# Substitutions in a nanobody against a phage tail tube protein

The target is a phage tail tube protein from Ruminococcus.

Target sequence: MTKKSYGRLILGGHDFQVKDCGMTKFYIFDNDEDIDEERDIITKTVSMEVSFEKGSFDNEEITPRLNINEFPTGKTTLSEMIGMEFEVSSIKEAFEREDTLYVFEHEPLVNYKWSIIGVEDNLVHVKISGTAITDGYSKPPKTAVFEGEFWLAH

Starting nanobody, numbered sequentially rather than by an antibody scheme: EVQLVESGGGVVQPGRSLRLSCAASGFTFSEYNMHWVRQAPGKGLEWIGNINFGGSTNYNPSLKSLVTISRDDSTNTLYLQMNSLRAEDTAIYYCARGKGRGFGYGMRNLVYWGKGTLVTVSS

Co-folded model of the target and the binder:
Amino acid sequence: MTKKSYGRLILGGHDFQVKDCGMTKFYIFDNDEDIDEERDIITKTVSMEVSFEKGSFDNEEITPRLNINEFPTGKTTLSEMIGMEFEVSSIKEAFEREDTLYVFEHEPLVNYKWSIIGVEDNLVHVKISGTAITDGYSKPPKTAVFEGEFWLAH
Amino acid sequence: EVQLVESGGGVVQPGRSLRLSCAASGFTFSEYNMHWVRQAPGKGLEWIGNINFGGSTNYNPSLKSLVTISRDDSTNTLYLQMNSLRAEDTAIYYCARGKGRGFGYGMRNLVYWGKGTLVTVSS
């Protein structure tokens, strides 16, 4: 069977397929702090943006989008990053980092953990799990657990 | 050093359109999200929107129907297209960039700013 699926997000038990488009990508950039400090070795940061196909959540049709901003890796190559895990354990930190899942609005994540599993057919294989705000206007805000497994172009 | 220079402001009649430009230098423009912000006389800063290095755009919901942000990575230029201008769109318009290559909504991590270009919408 071909590897046509680029993965999925499960948000509160609802399934959303990854949309293979220019806004679904794993990013690797030179670490600006290393550049600004004029370090001998310029390490890399990693980040990702993942768009999903339209689907149903809470009796509404939504098109989720996940944005996870840069993490320093301390590494210079993608192969050295395999097995790395990244974590944000508070909504305050996620808010300041602008790590979000768009459900009905752009909302900061409550917490999450993600890891680089490997590289398969030139796609970066990642897994993520955490808690997202699904309705920030409710008192208290509504949340849902999410998990995702993605194969991302880089 | 990071430099951002806005141009294209001036006096324009209500109902007309205007395109602002922002020339960027001192960094690899194609790798950064770019933002437009404005400040009306006597008011605070208002985020207009951004365009991510992946090509996606995000807009202030109150301005979404009035503006379009685009970029030309070959000329290191950011654009703001404004349509159906009103007197309340009179403001200094700034382009801005964050410290790093973050995706985002709003002005929180904006560190580098241009001097701005004045747009006056007047009869």

Nothing here is measured; every structure and every effect on binding is a computed prediction.

## N to L at position 52 and G to E at position 54

Modeled together, these CDR2 substitutions appear to impair binding severely relative to the starting design, our first reference. Binder N52 only grazes target E49, and binder G54 lies lightly against target G22, M23 and Y27. The variant cannot be placed reliably, so neither substitution can be singled out.

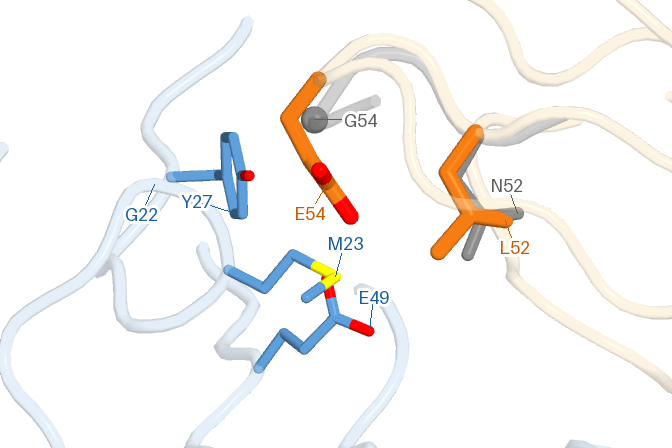
Binder L52 and E54 overlaid on the reference pose near target G22, M23, Y27 and E49, with old side chains gray, new ones orange and target residues blue. In every panel, a dashed line is a polar contact in that particular model; the text counts only contacts that most of the models share.

## F to L at position 53 and R to Y at position 101

Checked in silico, this pair looks like a major downgrade. Binder F53, in CDR2, rests on target Y27 and F29, while R101, in CDR3, forms salt bridges with target D32 and E70. Losing that ring or that charge could be costly, but there is no dependable pose to tell us which matters.

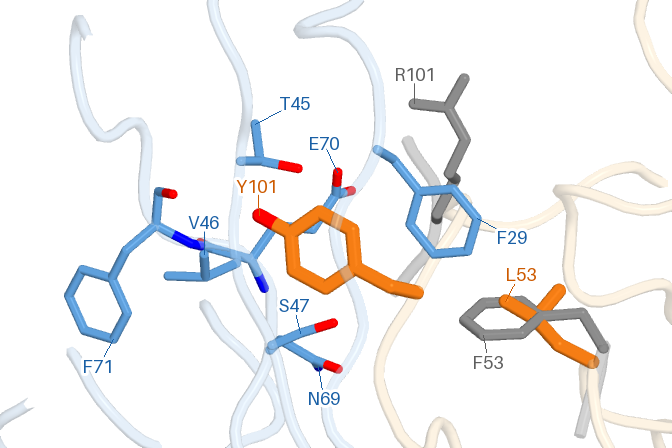
Binder L53 and Y101 overlaid on the reference pose near target F29, S47, N69 and E70.

## N to Y at position 52

This variant is classed as reducing predicted affinity. A bulky ring replaces a small amide at the edge of target E49. Crowding is plausible, but the pose is too uncertain to show it.

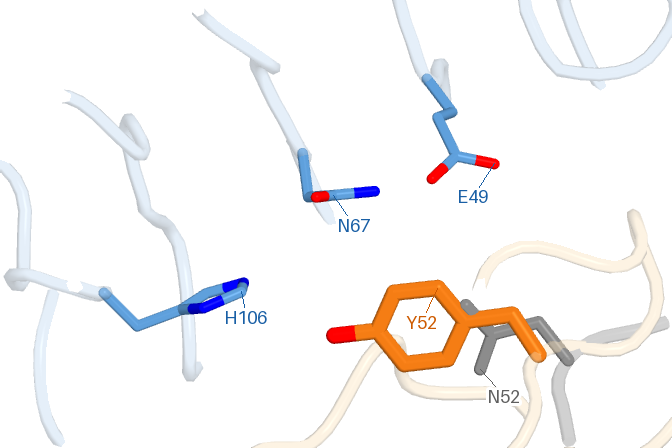
N to Y at binder position 52, with target E49, N67 and H106.

## G to S at position 102

The takeaway for this CDR3 substitution is that predicted binding improves. Glycine only brushes target N69 and E70, whereas serine hydrogen-bonds to target N69 and E98. Binder F103 also gains packing against target M48, though binder Y105 loses its backbone hydrogen bond to target E98. A small hydroxyl probably suits this polar patch and may steady the loop. The variant becomes the reference.

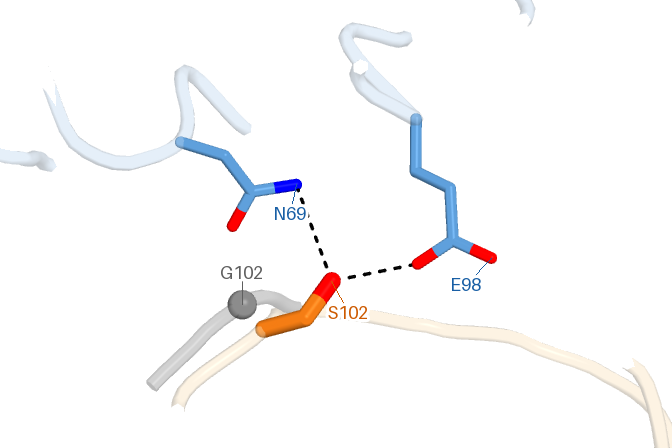
G to S at binder position 102, with target N69 and E98.

## N to Y at position 52, with S102 present

The modeled interaction suffers when tyrosine replaces N52 in the new reference. This time the ring can be placed, and it packs against target E49. It may hinder solvation of that carboxylate, although the contacts alone do not explain the loss.

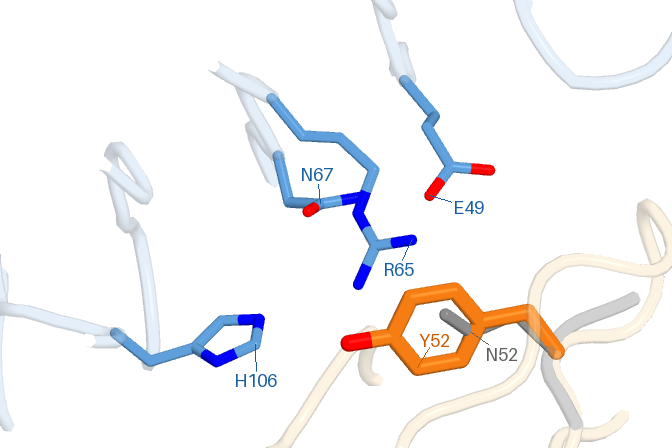
N to Y at binder position 52, with target E49, R65, N67 and H106.

## F to N at position 103

Here we model asparagine in CDR3, and it appears to impair binding. The phenylalanine spreads across target Y27, M48, E49, N67 and N69. Asparagine keeps the backbone hydrogen bond to target N69 and adds hydrogen bonding to N67, but its packing shrinks to N67 alone. Binder S102 also loses its bond to target E98. The new polar contacts seem a poor exchange for the ring's broad surface.

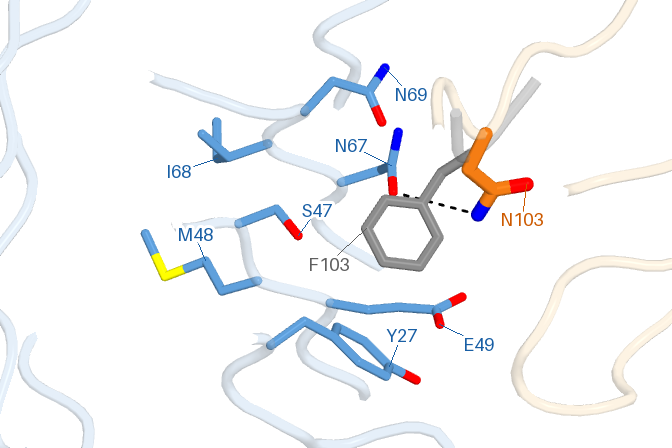
F to N at binder position 103, with target Y27, M48, E49, N67 and N69.

## G to Y at position 104

In silico, this CDR3 substitution looks like a downgrade. Tyrosine leans on target E98, which glycine hardly reaches. However, binder S102 loses its hydrogen bond to that glutamate and binder F103 leaves target M48, suggesting that the bulk disturbs neighboring residues.

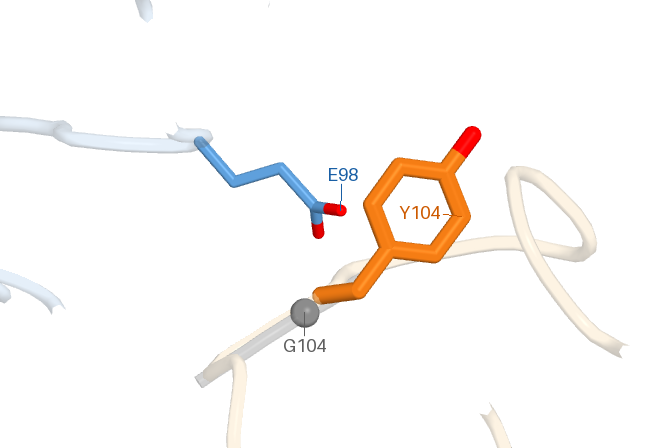
G to Y at binder position 104, with target E98.

## R to K at position 101

The prediction classes this variant as affinity-enhancing. Lysine retains arginine's packing on target F29 and its salt bridge to D32, but gives up the hydrogen bond to the target's D30 backbone and the salt bridge to E70. The bond from binder S102 to target E98 goes too. The contacts do not account for the gain, but K101 joins S102 in the reference.

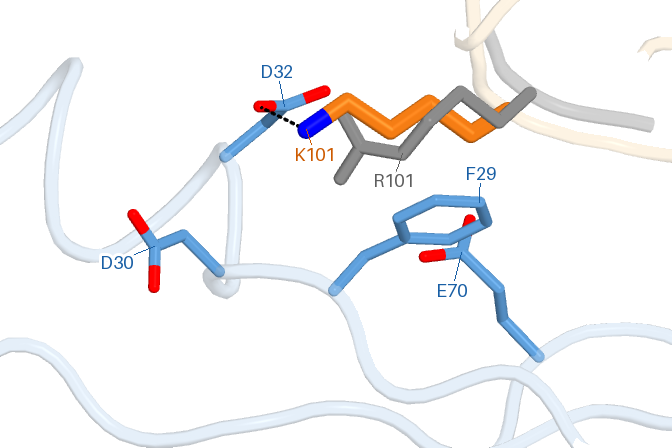
R to K at binder position 101, with target F29, D30, D32 and E70.

## N to Y at position 52 and S to G at position 102

The upshot for this pair is that predicted binding deteriorates sharply. In the reference, binder N52 and S102 make only glancing contact with target E49 and N69, respectively, and the variant has no trustworthy pose. The result agrees with the earlier single substitutions at both positions, though their shares here cannot be separated.

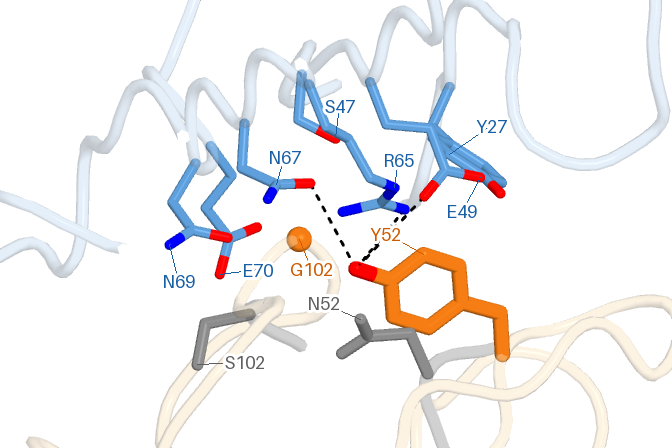
Substitutions to binder Y52 and G102, with target Y27, E49, N67, N69 and E70.

## N to S at position 33 and K to R at position 101

The computed interaction benefits from this pair, which is carried forward as the reference. Arginine keeps the contacts with target F29 and D32, restores the bond to the D30 backbone, and engages target E70 through packing and its own backbone. Binder position 33, in CDR1, makes no lasting target contact with either side chain. The variant differs from the reference that preceded K101 only by S33, which indirectly suggests that serine helps, though the contacts do not show how.

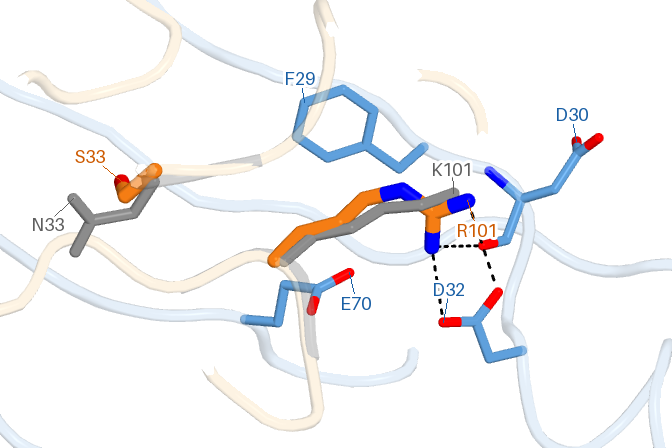
Substitutions to binder S33 and R101, with target F29, D30, D32 and E70.

## G to T at position 54

Threonine modeled at this position appears to impair binding greatly. Where glycine skims target G22, M23 and Y27, threonine packs against Y27 and hydrogen-bonds to target E49. Those additions do not explain the drop. CDR2 may need a backbone conformation that is easy for glycine and strained for other residues.

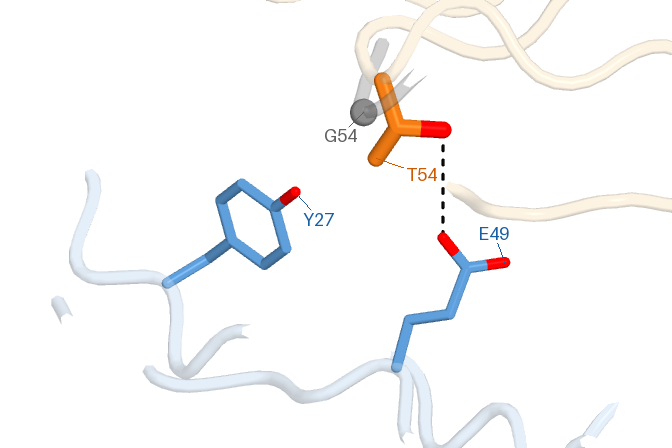
G to T at binder position 54, with target Y27 and E49.

## G to R at position 54

Checked computationally, arginine here looks like a large downgrade. It lies along target M23 and Y27 and forms a salt bridge with E49. Meanwhile, binder S56 loses its hold on target M23 and E49, and binder N58 loses its hydrogen bond to target R65. The arginine seems to displace its neighbors, again suggesting a loop built around glycine.

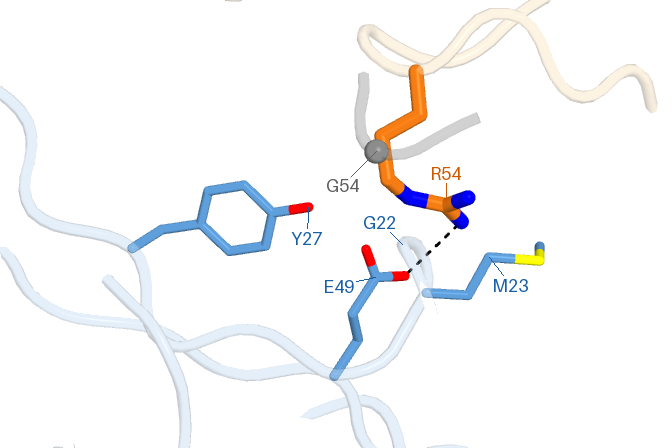
G to R at binder position 54, with target G22, M23, Y27 and E49.

## S to R at position 56

This CDR2 variant is predicted to be roughly affinity-neutral, so the reference stays. Arginine preserves the packing on target M23, turns serine's hydrogen bond with target E49 into a salt bridge, and bonds to target S51. It also lies against the positively charged target R65, which loses its bond to binder N58. Gains and costs plausibly cancel.

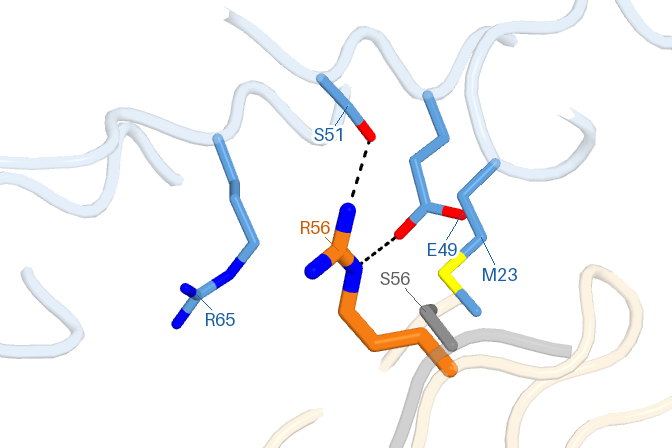
S to R at binder position 56, with target M23, E49, S51 and R65.

## R to G at position 101

The takeaway for glycine here is that modeled binding deteriorates heavily. Its backbone hydrogen-bonds to target S47 and E70, but the packing on target F29 and E70, the bond to D30 and the salt bridge to D32 all disappear. This aromatic and acidic patch appears to want the long, positive side chain that arginine or lysine supplies.

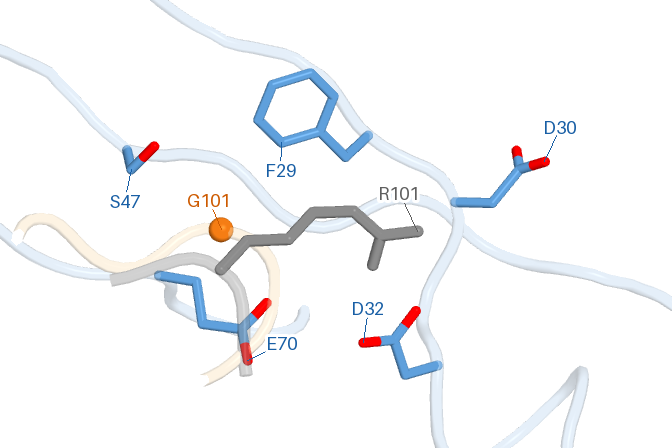
R to G at binder position 101, with target F29, D30, D32, S47 and E70.

## F to Y at position 53 and F to P at position 103

The predicted interaction suffers badly with this pair, and the pose shifts. Binder Y53 keeps target Y27 but loses F29. Binder P103 sits on target Y27 and F29, abandoning M48, E49, N67 and the backbone bond to N69. Binder E31 and Y32 lose target F29 and D32, and new contacts, including a salt bridge from binder K99 to target D36, do not compensate. Proline may distort CDR3, but neither substitution is tested alone.

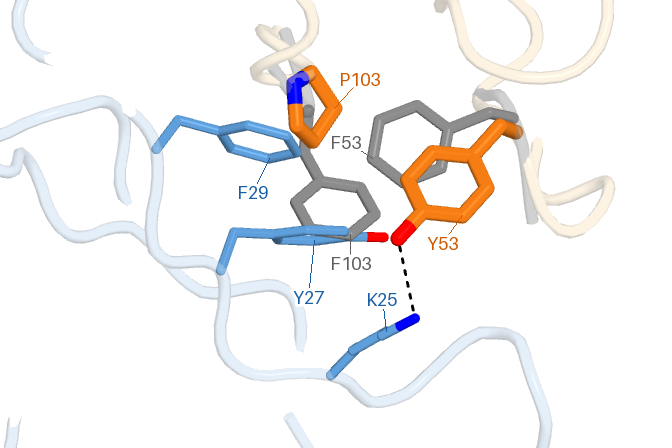
Substitutions to binder Y53 and P103, with the old binder overlaid on the new pose near target K25, Y27 and F29.

## E to Y at position 31

What we model here is tyrosine in CDR1, and it appears to weaken binding. Both side chains rest against target F29, but neighboring binder Y32 loses its hydrogen bond to target D32. That loss may outweigh the contacts gained by binder T57 with target R65 and binder F103 with target N69.

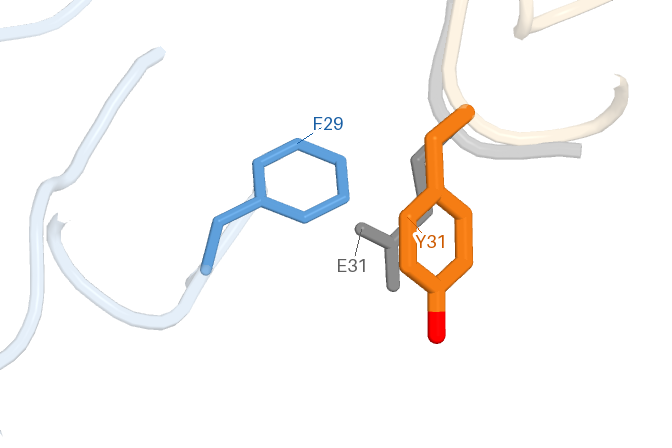
E to Y at binder position 31, with target F29.

## F to I at position 53

In silico, isoleucine looks like a step down. It still packs against target Y27 and F29, and contacts are gained elsewhere, so the pattern offers no clear explanation. A flat phenyl ring may simply fit these aromatic residues better than a branched aliphatic group.

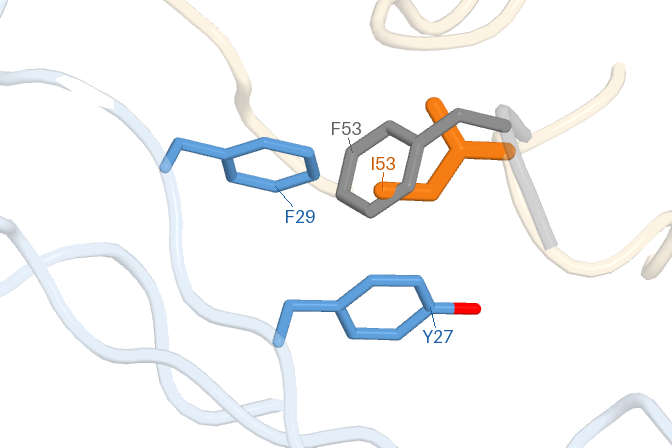
F to I at binder position 53, with target Y27 and F29.

## F to Y at position 103

This variant is classed as strongly reducing predicted affinity. Tyrosine packs against target N67 and N69 and keeps the backbone bond to N69, but loses target Y27, M48 and E49. The added hydroxyl probably cannot be accommodated where the phenyl ring sits.

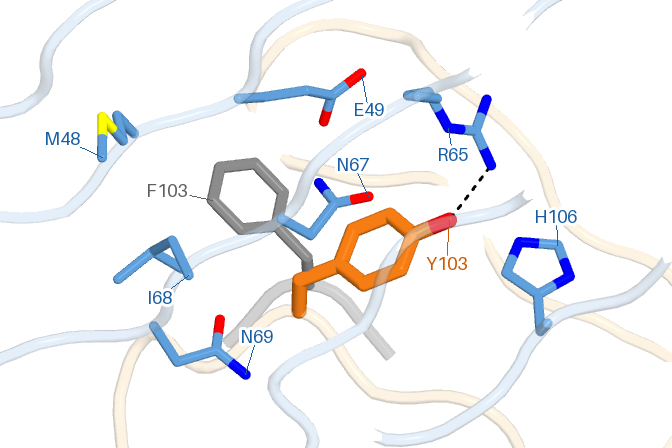
F to Y at binder position 103, with target M48, E49, R65, N67, N69 and H106.

## The final design and what the target favors

The best design overall carries N to S at position 33 and G to S at position 102, with arginine back at position 101. Its predicted binding is far better than that of the start, and its interface is modeled with confidence.

Final sequence: EVQLVESGGGVVQPGRSLRLSCAASGFTFSEYSMHWVRQAPGKGLEWIGNINFGGSTNYNPSLKSLVTISRDDSTNTLYLQMNSLRAEDTAIYYCARGKGRSFGYGMRNLVYWGKGTLVTVSS

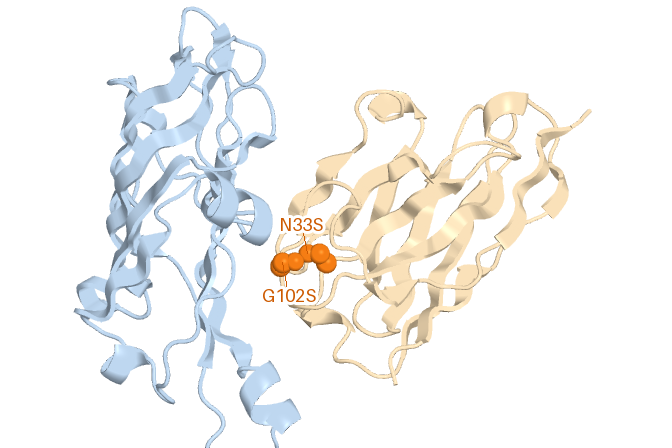
The whole final complex, with the target pale blue, the binder pale orange and the substituted binder side chains S33 and S102 as orange spheres.

In CDR3, the predictions favor a long, positive side chain at position 101, lying on target F29 and pairing with target D32. They favor phenylalanine at 103, spanning target Y27, M48, E49 and N67. Serine is preferred to glycine at 102, although its hydrogen bonds do not persist in the final model. Further along, binder Y105, R108 and N109 meet target H106, F95 and E98, respectively, but no variant tests them.

In CDR2, the predictions favor phenylalanine at 53 against target Y27 and F29, with asparagine at 52 and glycine at 54. Position 56 accepts serine or arginine beside target M23 and E49, while binder N58 hydrogen-bonds to target R65 and H106. In CDR1, the favored design keeps E31 on target F29 and Y32 bonded to target D32, with S33 making no steady contact.

The predictions argue against tyrosine at binder positions 31, 52, 103 and 104, against adding a side chain at 54, and against removing the one at 101 or the rings at 53 and 103. On this surface, a new contact tends not to help predicted binding when it comes from added bulk that unsettles its neighbors.